How can a binder cover oily side chains when charged ones lie all around them? That is the problem posed by this site on a YbjN domain-containing protein from Micrococcales, where neighbouring strands mix isoleucine, valine and tyrosine with aspartate and arginine. Nonpolar surfaces favor burial, while charged groups need a partner or access to water.

The target sequence: MGLFSKHDAPERTPQQTPEPRELAPLTHERITATLDAHGYRYAIDGDGDIGGIWDDHVFYFVRIGADREFLQVRGRWTRPLSAEHYLEVLEVANTWNTEKVFPKTYVRVEDDLLGVYAEHAVDYRPGVSDSQLDQHLGCAVSTALAFFSHLDEQYPQAVEEHRALAAAARAAASASDDADEPGRA

The starting binder, a nanobody (VHH): DVQLVESGGGLVQPGGSLRLSCAASGDTFGIFIMGWYRQAPGKQRELVATIFLGGSTRYADSVKGRFTISRDNAKNTVYLQMNSLRPEDTAVYYCNANKLNSDGRSKSYWGQGTLVTVSS

Modelled complex:
């Protein structure tokens, strides 16, 4: 008599059921596991916070709130731009916020330069499933990068200088080194 | 915190060259600008050159074509190659870094400075 009490299972259909959507608290380890699953490289800073670099833009992934229940993903556009462009860039950011669902964008004057930011925050006090966390982290990074690409299109001279000198620096470094350059996110 | 250590200053004759180095250490993730400022006796500190994450550069008009800033991101180190030096380049040269912290604020960090004297 077989191991089944009633009958053989019929010929199976392909499994199409998504993963279970159990809610669990947001943790540092779940954030790093999700970044790992995407093949994203990240660093842990001196305060223990998770950071990454995409297209030379700096990102942080932090838990905030009294119970560390909010995910906050914040990126900074790192192309050089003089503070004289403040009102122009403020209008670009405001238009984005008016026309796009994600991310939240804002601008700060930082001495004689502009700091331009993209931010996504989610309240996970009820918990979050693995599939939701995956989706939300992906959305945070991809929509921030979309905004930063939009800025690059508005300010191509800053990008051209960036690329030209970075290429020259890598060419000089490669001529003196034979090692792979370490990976960075 | 970030610590910045400059080196390479000294005495040089007009028309000569020097190469300054600045190594950043400590909590260096998130540095997006490094650069050089200088302060001559009796003058305000002025920007000389900056380099952004990924290699984009800016120069003061007085040094364009003579000075070159470069960096090694793996070592968090910047260099200032100073050619065709003039007596008016005499100053204390300070390394500067700007870093985004996880609290969403950018902070500026300074080295102690290295003296460059251009004199016959």
């Amino acid at each position: 008599m077989g191991l089944f009490s009633k009958h053989d299972a019929p010929e199976r259909t392909p499994q199409q059921t998504p993963e279970p959507r159990e809610l669990a608290p947001l943790t540092h380890e779940r954030i790093t596991a999700t970044l790992d699953a995407h093949g994203y490289r990240y660093a842990i800073d001196g305060d223990g916070d998770i950071g990454g670099i995409w297209d030379d833009h700096v990102f942080y992934f932090v838990r905030i709130g009294a119970d560390r229940e909010f995910l906050q993903v914040r990126g900074r556009w790192t192309r050089p731009l003089s503070a004289e462009h403040y009102l122009e860039v403020l209008e670009v950011a405001n238009t984005w916020n008016t026309e796009k669902v994600f991310p939240k964008t804002y601008v700060r004057v930082e001495d004689d330069l502009l700091g331009v930011y993209a931010e996504h925050a989610v309240d996970y006090r009820p918990g979050v499933s693995d599939s939701q966390l995956d989706q939300h982290l992906g959305c945070a990074v991809s929509t921030a990068l979309a905004f930063f690409s939009h800025l690059d299109e508005q300010y191509p001279q800053a990008v051209e200088e960036h690329r030209a000198l970075a290429a020259a620096a890598r060419a000089a470094a490669s001529a003196s080194d034979d090692a792979d350059e370490p990976g960075r996110a | 915190d970030v610590q910045l250590v400059e080196s390479g200053g000294g005495l040089v004759q007009p028309g000569g060259s020097l190469r300054l180095s600045c190594a950043a250490s400590g909590d260096t993730f998130g540095i997006f600008i490094m650069g050089w400022y200088r302060q001559a006796p009796g003058k305000q500190r002025e920007l000389v050159a900056t380099i952004f994450l990924g290699g984009s550069t800016r120069y003061a008009d007085s040094v364009k074509g003579r000075f070159t800033i470069s960096r090694d991101n793996a070592k968090n180190t910047v260099y200032l190659q100073m050619n065709s030096l003039r007596p008016e380049d005499t100053a204390v040269y300070y390394c500067n870094a700007n870093k985004l912290n996880s609290d969403g604020r950018s902070k500026s960090y300074w080295g102690q400075g290295t003296l460059v004297t251009v004199s016959s």

Residues are numbered sequentially along each chain, not by an antibody scheme. All structures and outcomes here are a structural model's predictions, plausible but untested by experiment. Mutations are in the binder, and each variant is built on and compared with the working design, the best one so far.

Q: Compare the S56R/S106Y variant with the working design: which is predicted to bind more tightly?

A: The working design, by far. Its S56 in CDR2 rests against target H162, and its S106 in CDR3 hydrogen-bonds to target Y117. With both replaced, the model cannot place the binder reliably. Either larger side chain might crowd the interface, but their effects cannot be separated.

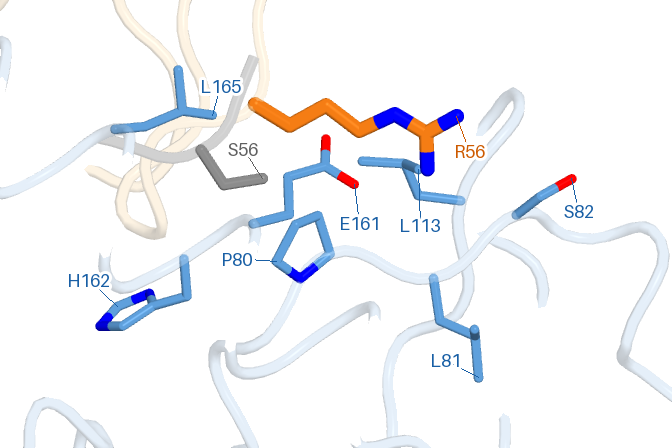
S56R near target P80, L113 and H162, with the old side chain gray, the new one orange and target residues blue. In every panel, a dashed line is a polar contact in that particular model; the text goes by what most predictions agree on, which may be fewer bonds.

Q: Does F29I do anything to predicted binding?

A: Yes, it weakens it greatly. Binder F29 in CDR1 lies across target A43, D45, G51, G52, I53, V58 and Y60. Glycines leave room for a flat ring to approach the backbone. Isoleucine is also hydrophobic, but its branched shape probably cannot cover this patch, and no dependable binding arrangement emerges.

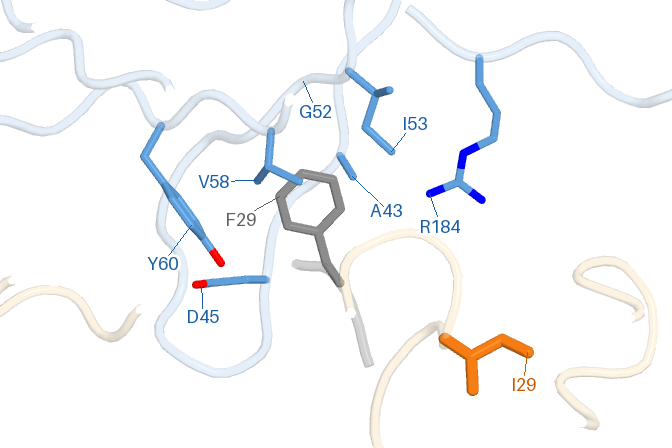
F29I laid onto the earlier design's pose, near target A43, G52, I53, V58 and Y60.

Q: In what direction, if any, would F32I move predicted binding?

A: Upward. Binder F32 in CDR1 leans on target R76, whereas I32 also reaches target V58 and T78. The binder settles differently: its R58 gains a salt bridge to target D112, and its S102 a backbone hydrogen bond to target R74. Some contacts go, including the bond from binder S106 to target Y117. The compact side chain may allow a better overall fit. F32I joins the working design.

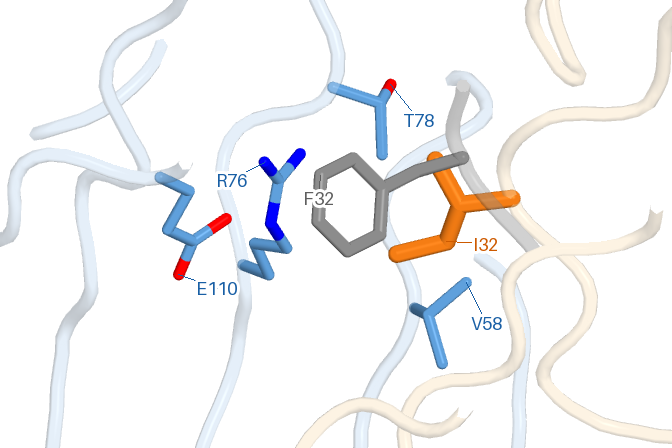
F32I beside target V58, R76 and T78.

Q: Which is expected to bind more tightly, the S56E variant or the working design?

A: Neither; they look equivalent. Binder S56 touches target P80 and H162. Glutamate keeps the P80 contact and forms salt bridges with target R79 and R163. The cost of drawing charges out of water may cancel what the pairing gains. The serine stays.

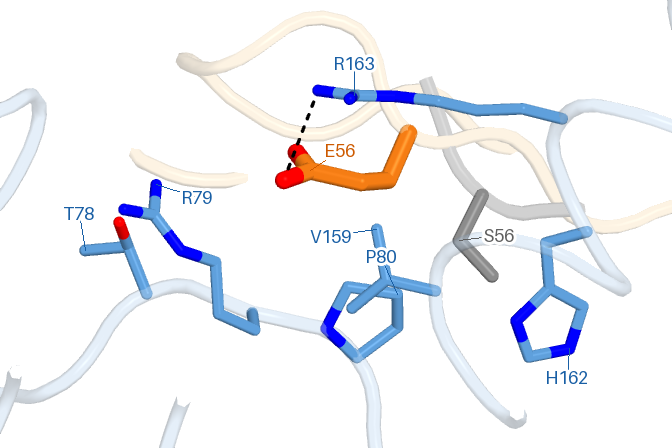
S56E near target R79, P80, H162 and R163.

Q: Does S102D change predicted binding at all?

A: Yes, it weakens it sharply. Binder S102 in CDR3 hydrogen-bonds to target D49, sits against target Y60 and makes the backbone bond to target R74. Aspartate cannot normally donate a hydrogen bond as the hydroxyl does, and it would probably repel D49. The model finds no convincing complex.

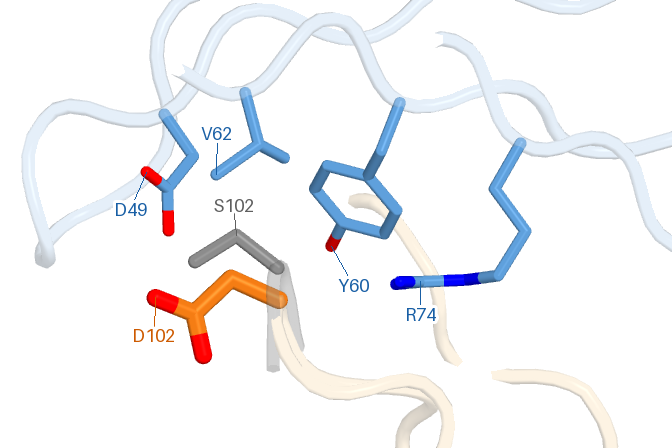
S102D among target D49, Y60, V62 and R74.

Q: Which way, if any, would F52Q shift expected binding?

A: Steeply downward. Binder F52 in CDR2 covers target P80 and L113, nonpolar partners well suited to an aromatic ring. A flexible, polar glutamine is likely a poor substitute, and the binder's placement becomes uncertain.

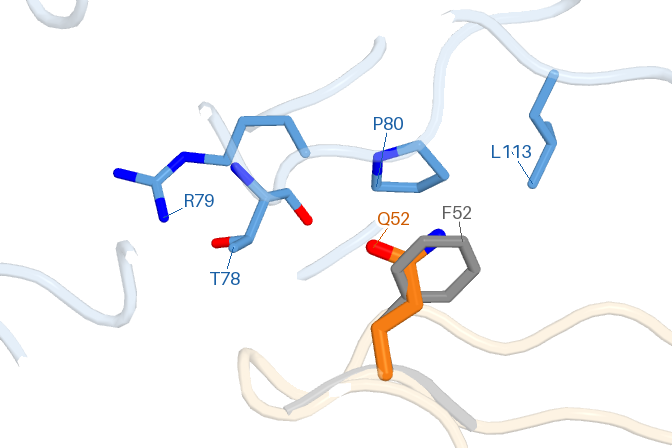
F52Q laid onto the earlier design's pose, near target T78, R79, P80 and L113.

Q: Set the S102I variant beside the working design: which does the model favor for binding?

A: The working design, by a wide margin. Isoleucine brings no charge to repel target D49, yet it too leaves the model without a trustworthy complex. Like aspartate, it removes the hydroxyl and adds bulk near target Y60, so charge alone is unlikely to explain this position's sensitivity.

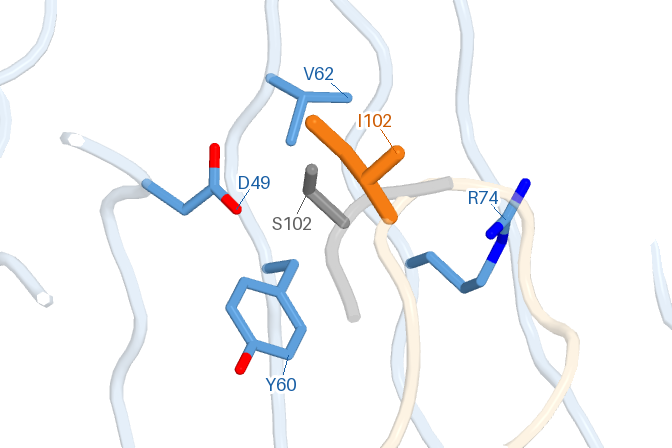
S102I among target D49, Y60, V62 and R74.

Q: Does N101Y have any effect on modelled binding?

A: Yes, it strengthens it. Binder N101 in CDR3 only grazes target Y60, and tyrosine merely brushes target D47 and Y60. Binder L100 even loses its packing against target Y60 and Y117, so the contacts do not explain the gain. N101Y is carried forward alongside F32I.

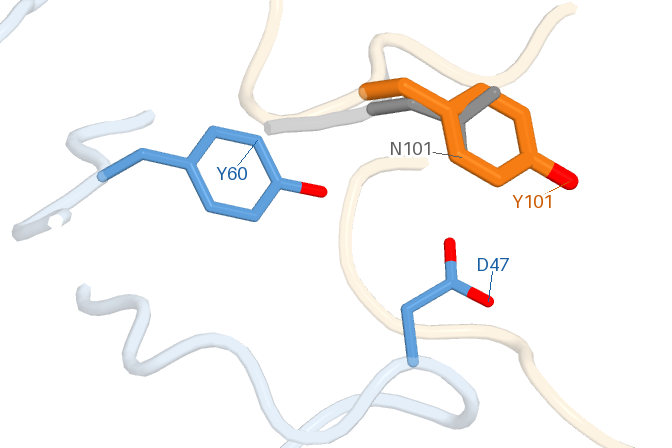
N101Y near target D47 and Y60.

Q: In what direction, if any, does R58H take predicted binding?

A: Downward. Binder R58 in CDR2 forms the salt bridge to target D112 and lies along target L113. Histidine makes no lasting contact with the target, presumably because it is shorter and mostly uncharged. The arginine stays.

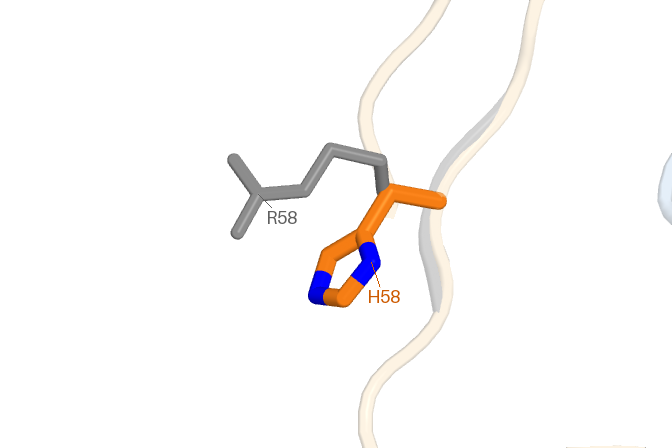
R58H with the old binder laid onto the new pose and no target residue close enough to be drawn.

Q: Between the D103P variant and the working design, which is the tighter predicted binder?

A: The working design, by a long way. Binder D103 in CDR3 has only a glancing contact with target R74. Proline makes a backbone hydrogen bond to that arginine, but the binder changes position. The new bond does not account for the decline; one possibility is that proline's rigid ring distorts the loop beside binder S102.

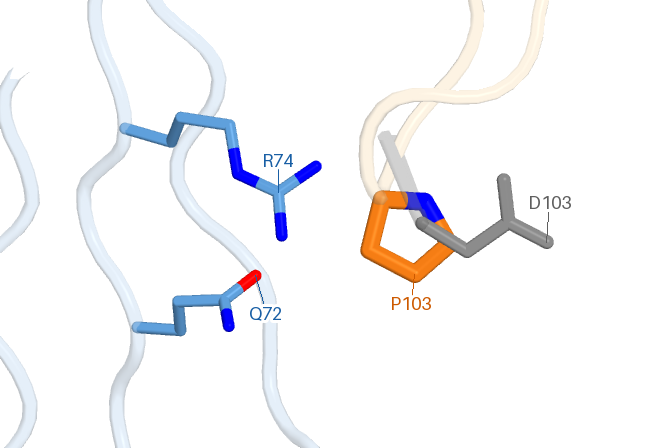
D103P near target Q72 and R74.

Q: Does L53I/S56E do anything to expected binding?

A: Yes, it strengthens it. In CDR2, binder L53 touches target I53 and D56, while its replacement touches target D56 and T78. Binder E56 keeps the serine's contact with target P80, loses a hydrogen bond to the backbone of target A158, and shows none of the earlier salt bridges.

Isoleucine may nestle better against T78. However, L53I is not tried alone, and S56E was neutral in a different background, so the credit belongs to the pair. Both enter the working design.

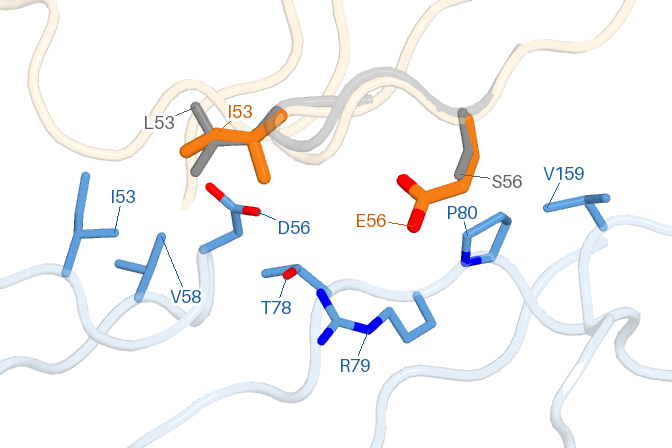
L53I/S56E with the old binder laid onto the new pose, near target I53, D56, T78 and P80.

Q: Would S102F move predicted binding up, down or not at all?

A: Far down. A phenyl ring could in principle stack against target Y60, but it cannot replace the serine's hydrogen bond to target D49 and needs much more room. The model settles on no credible arrangement.

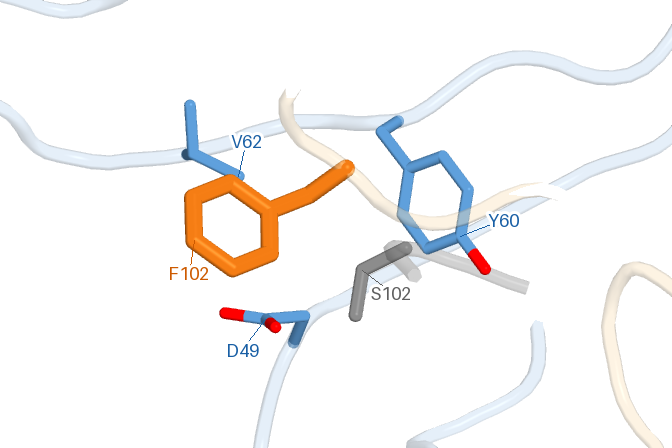
S102F near target D49, Y60 and V62.

Q: Compare the S102W variant with the working design: which is computed to bind more tightly?

A: The working design, by a large margin. Tryptophan lies against target D49 and Y60, extends to target V62 and I64, and keeps the backbone bond to target R74. The binder repositions, and its K99 gains a salt bridge with target D45. Yet the hydrogen bond to D49 is gone. Wider contact apparently cannot make up for losing a small, well-placed donor.

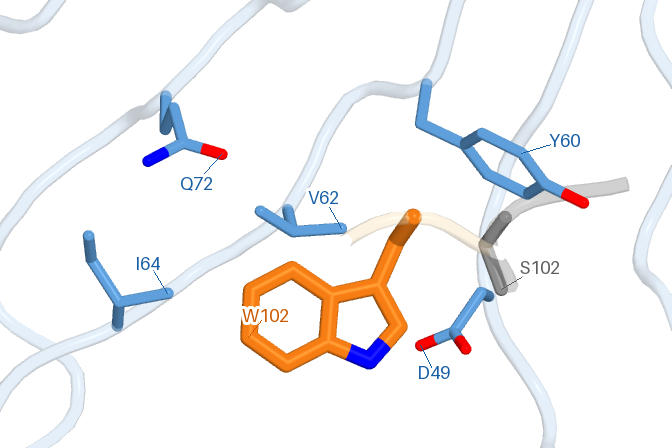
S102W among target D49, Y60, V62, I64 and Q72.

Q: Does F52Y/K99H make any difference to predicted binding?

A: Yes, it weakens it severely, leaving no reliable complex. Tyrosine adds a hydroxyl to the binder ring that covers target P80 and L113. Binder K99 in CDR3 only skims target D45 and Y60, but histidine would remove most of its positive charge near that aspartate. Either mutation, or both, could be responsible.

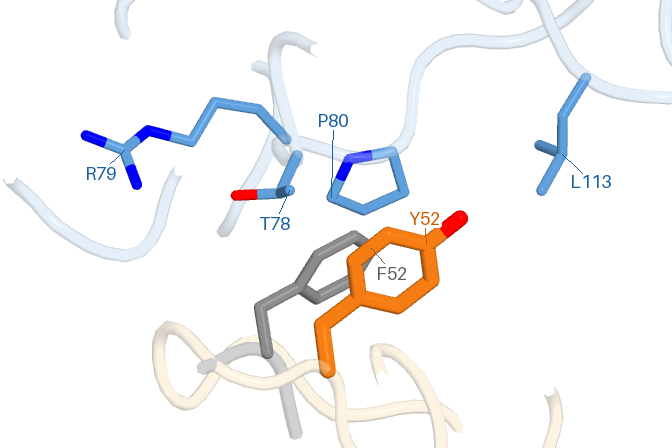
F52Y near target T78, R79, P80 and L113.

Q: In what direction, if any, would G30E push modelled binding?

A: Strongly downward. Binder G30 in CDR1, next to F29, lightly touches target V58 and Y60. With glutamate there, the model cannot dock the binder with confidence. The mutation may force a charge against a largely nonpolar patch, or disturb a backbone shape that needs glycine.

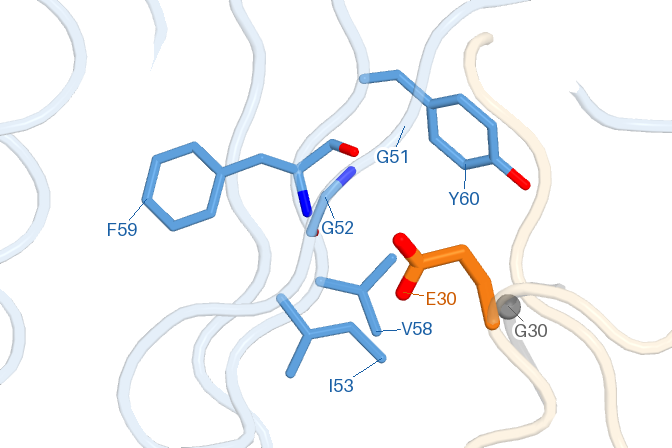
G30E laid onto the earlier design's pose, near target I53, V58 and Y60.

The best design overall carries F32I/L53I/S56E/N101Y. It is predicted to bind far better than the starting nanobody, and its interface is modelled with confidence.

Its sequence: DVQLVESGGGLVQPGGSLRLSCAASGDTFGIIIMGWYRQAPGKQRELVATIFIGGETRYADSVKGRFTISRDNAKNTVYLQMNSLRPEDTAVYYCNANKLYSDGRSKSYWGQGTLVTVSS

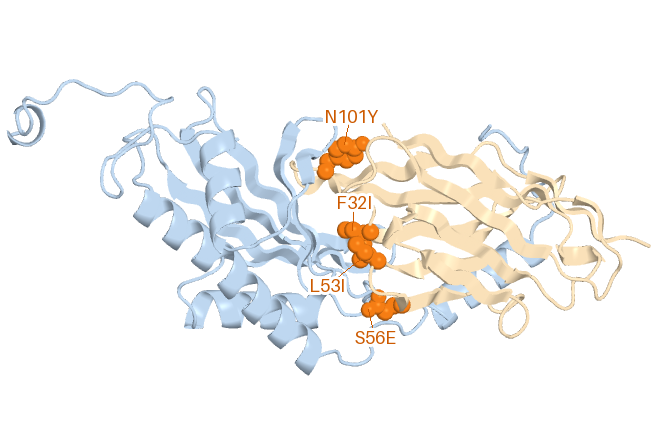
The whole final complex, with the target pale blue, the binder pale orange and side chains that differ from the start as orange spheres.

For this target, the predictions favor phenylalanine at binder position 29, over target G51, G52, I53, V58 and Y60, and at position 52, over target P80 and L113. Isoleucine suits binder position 32, against target V58, R76 and T78. Binder I53 and E56 are favored as a pair, and Y101 helps for reasons the contacts leave unclear.

The favored polar anchors are a small hydroxyl at binder position 102, facing target D49, and a long positive side chain at position 58, reaching target D112. The final model also shows the binder's CDR3 making backbone hydrogen bonds with target Y60, R74 and R108, and binder D61 pairing with target R170.

The predictions argue against extra bulk or negative charge at binder position 102, glutamate at 30, proline at 103, histidine at 58, and giving up the ring at 29 or 52. On this surface, they favor side chains that fit closely and preserve the polar anchors over those that simply touch more of the target.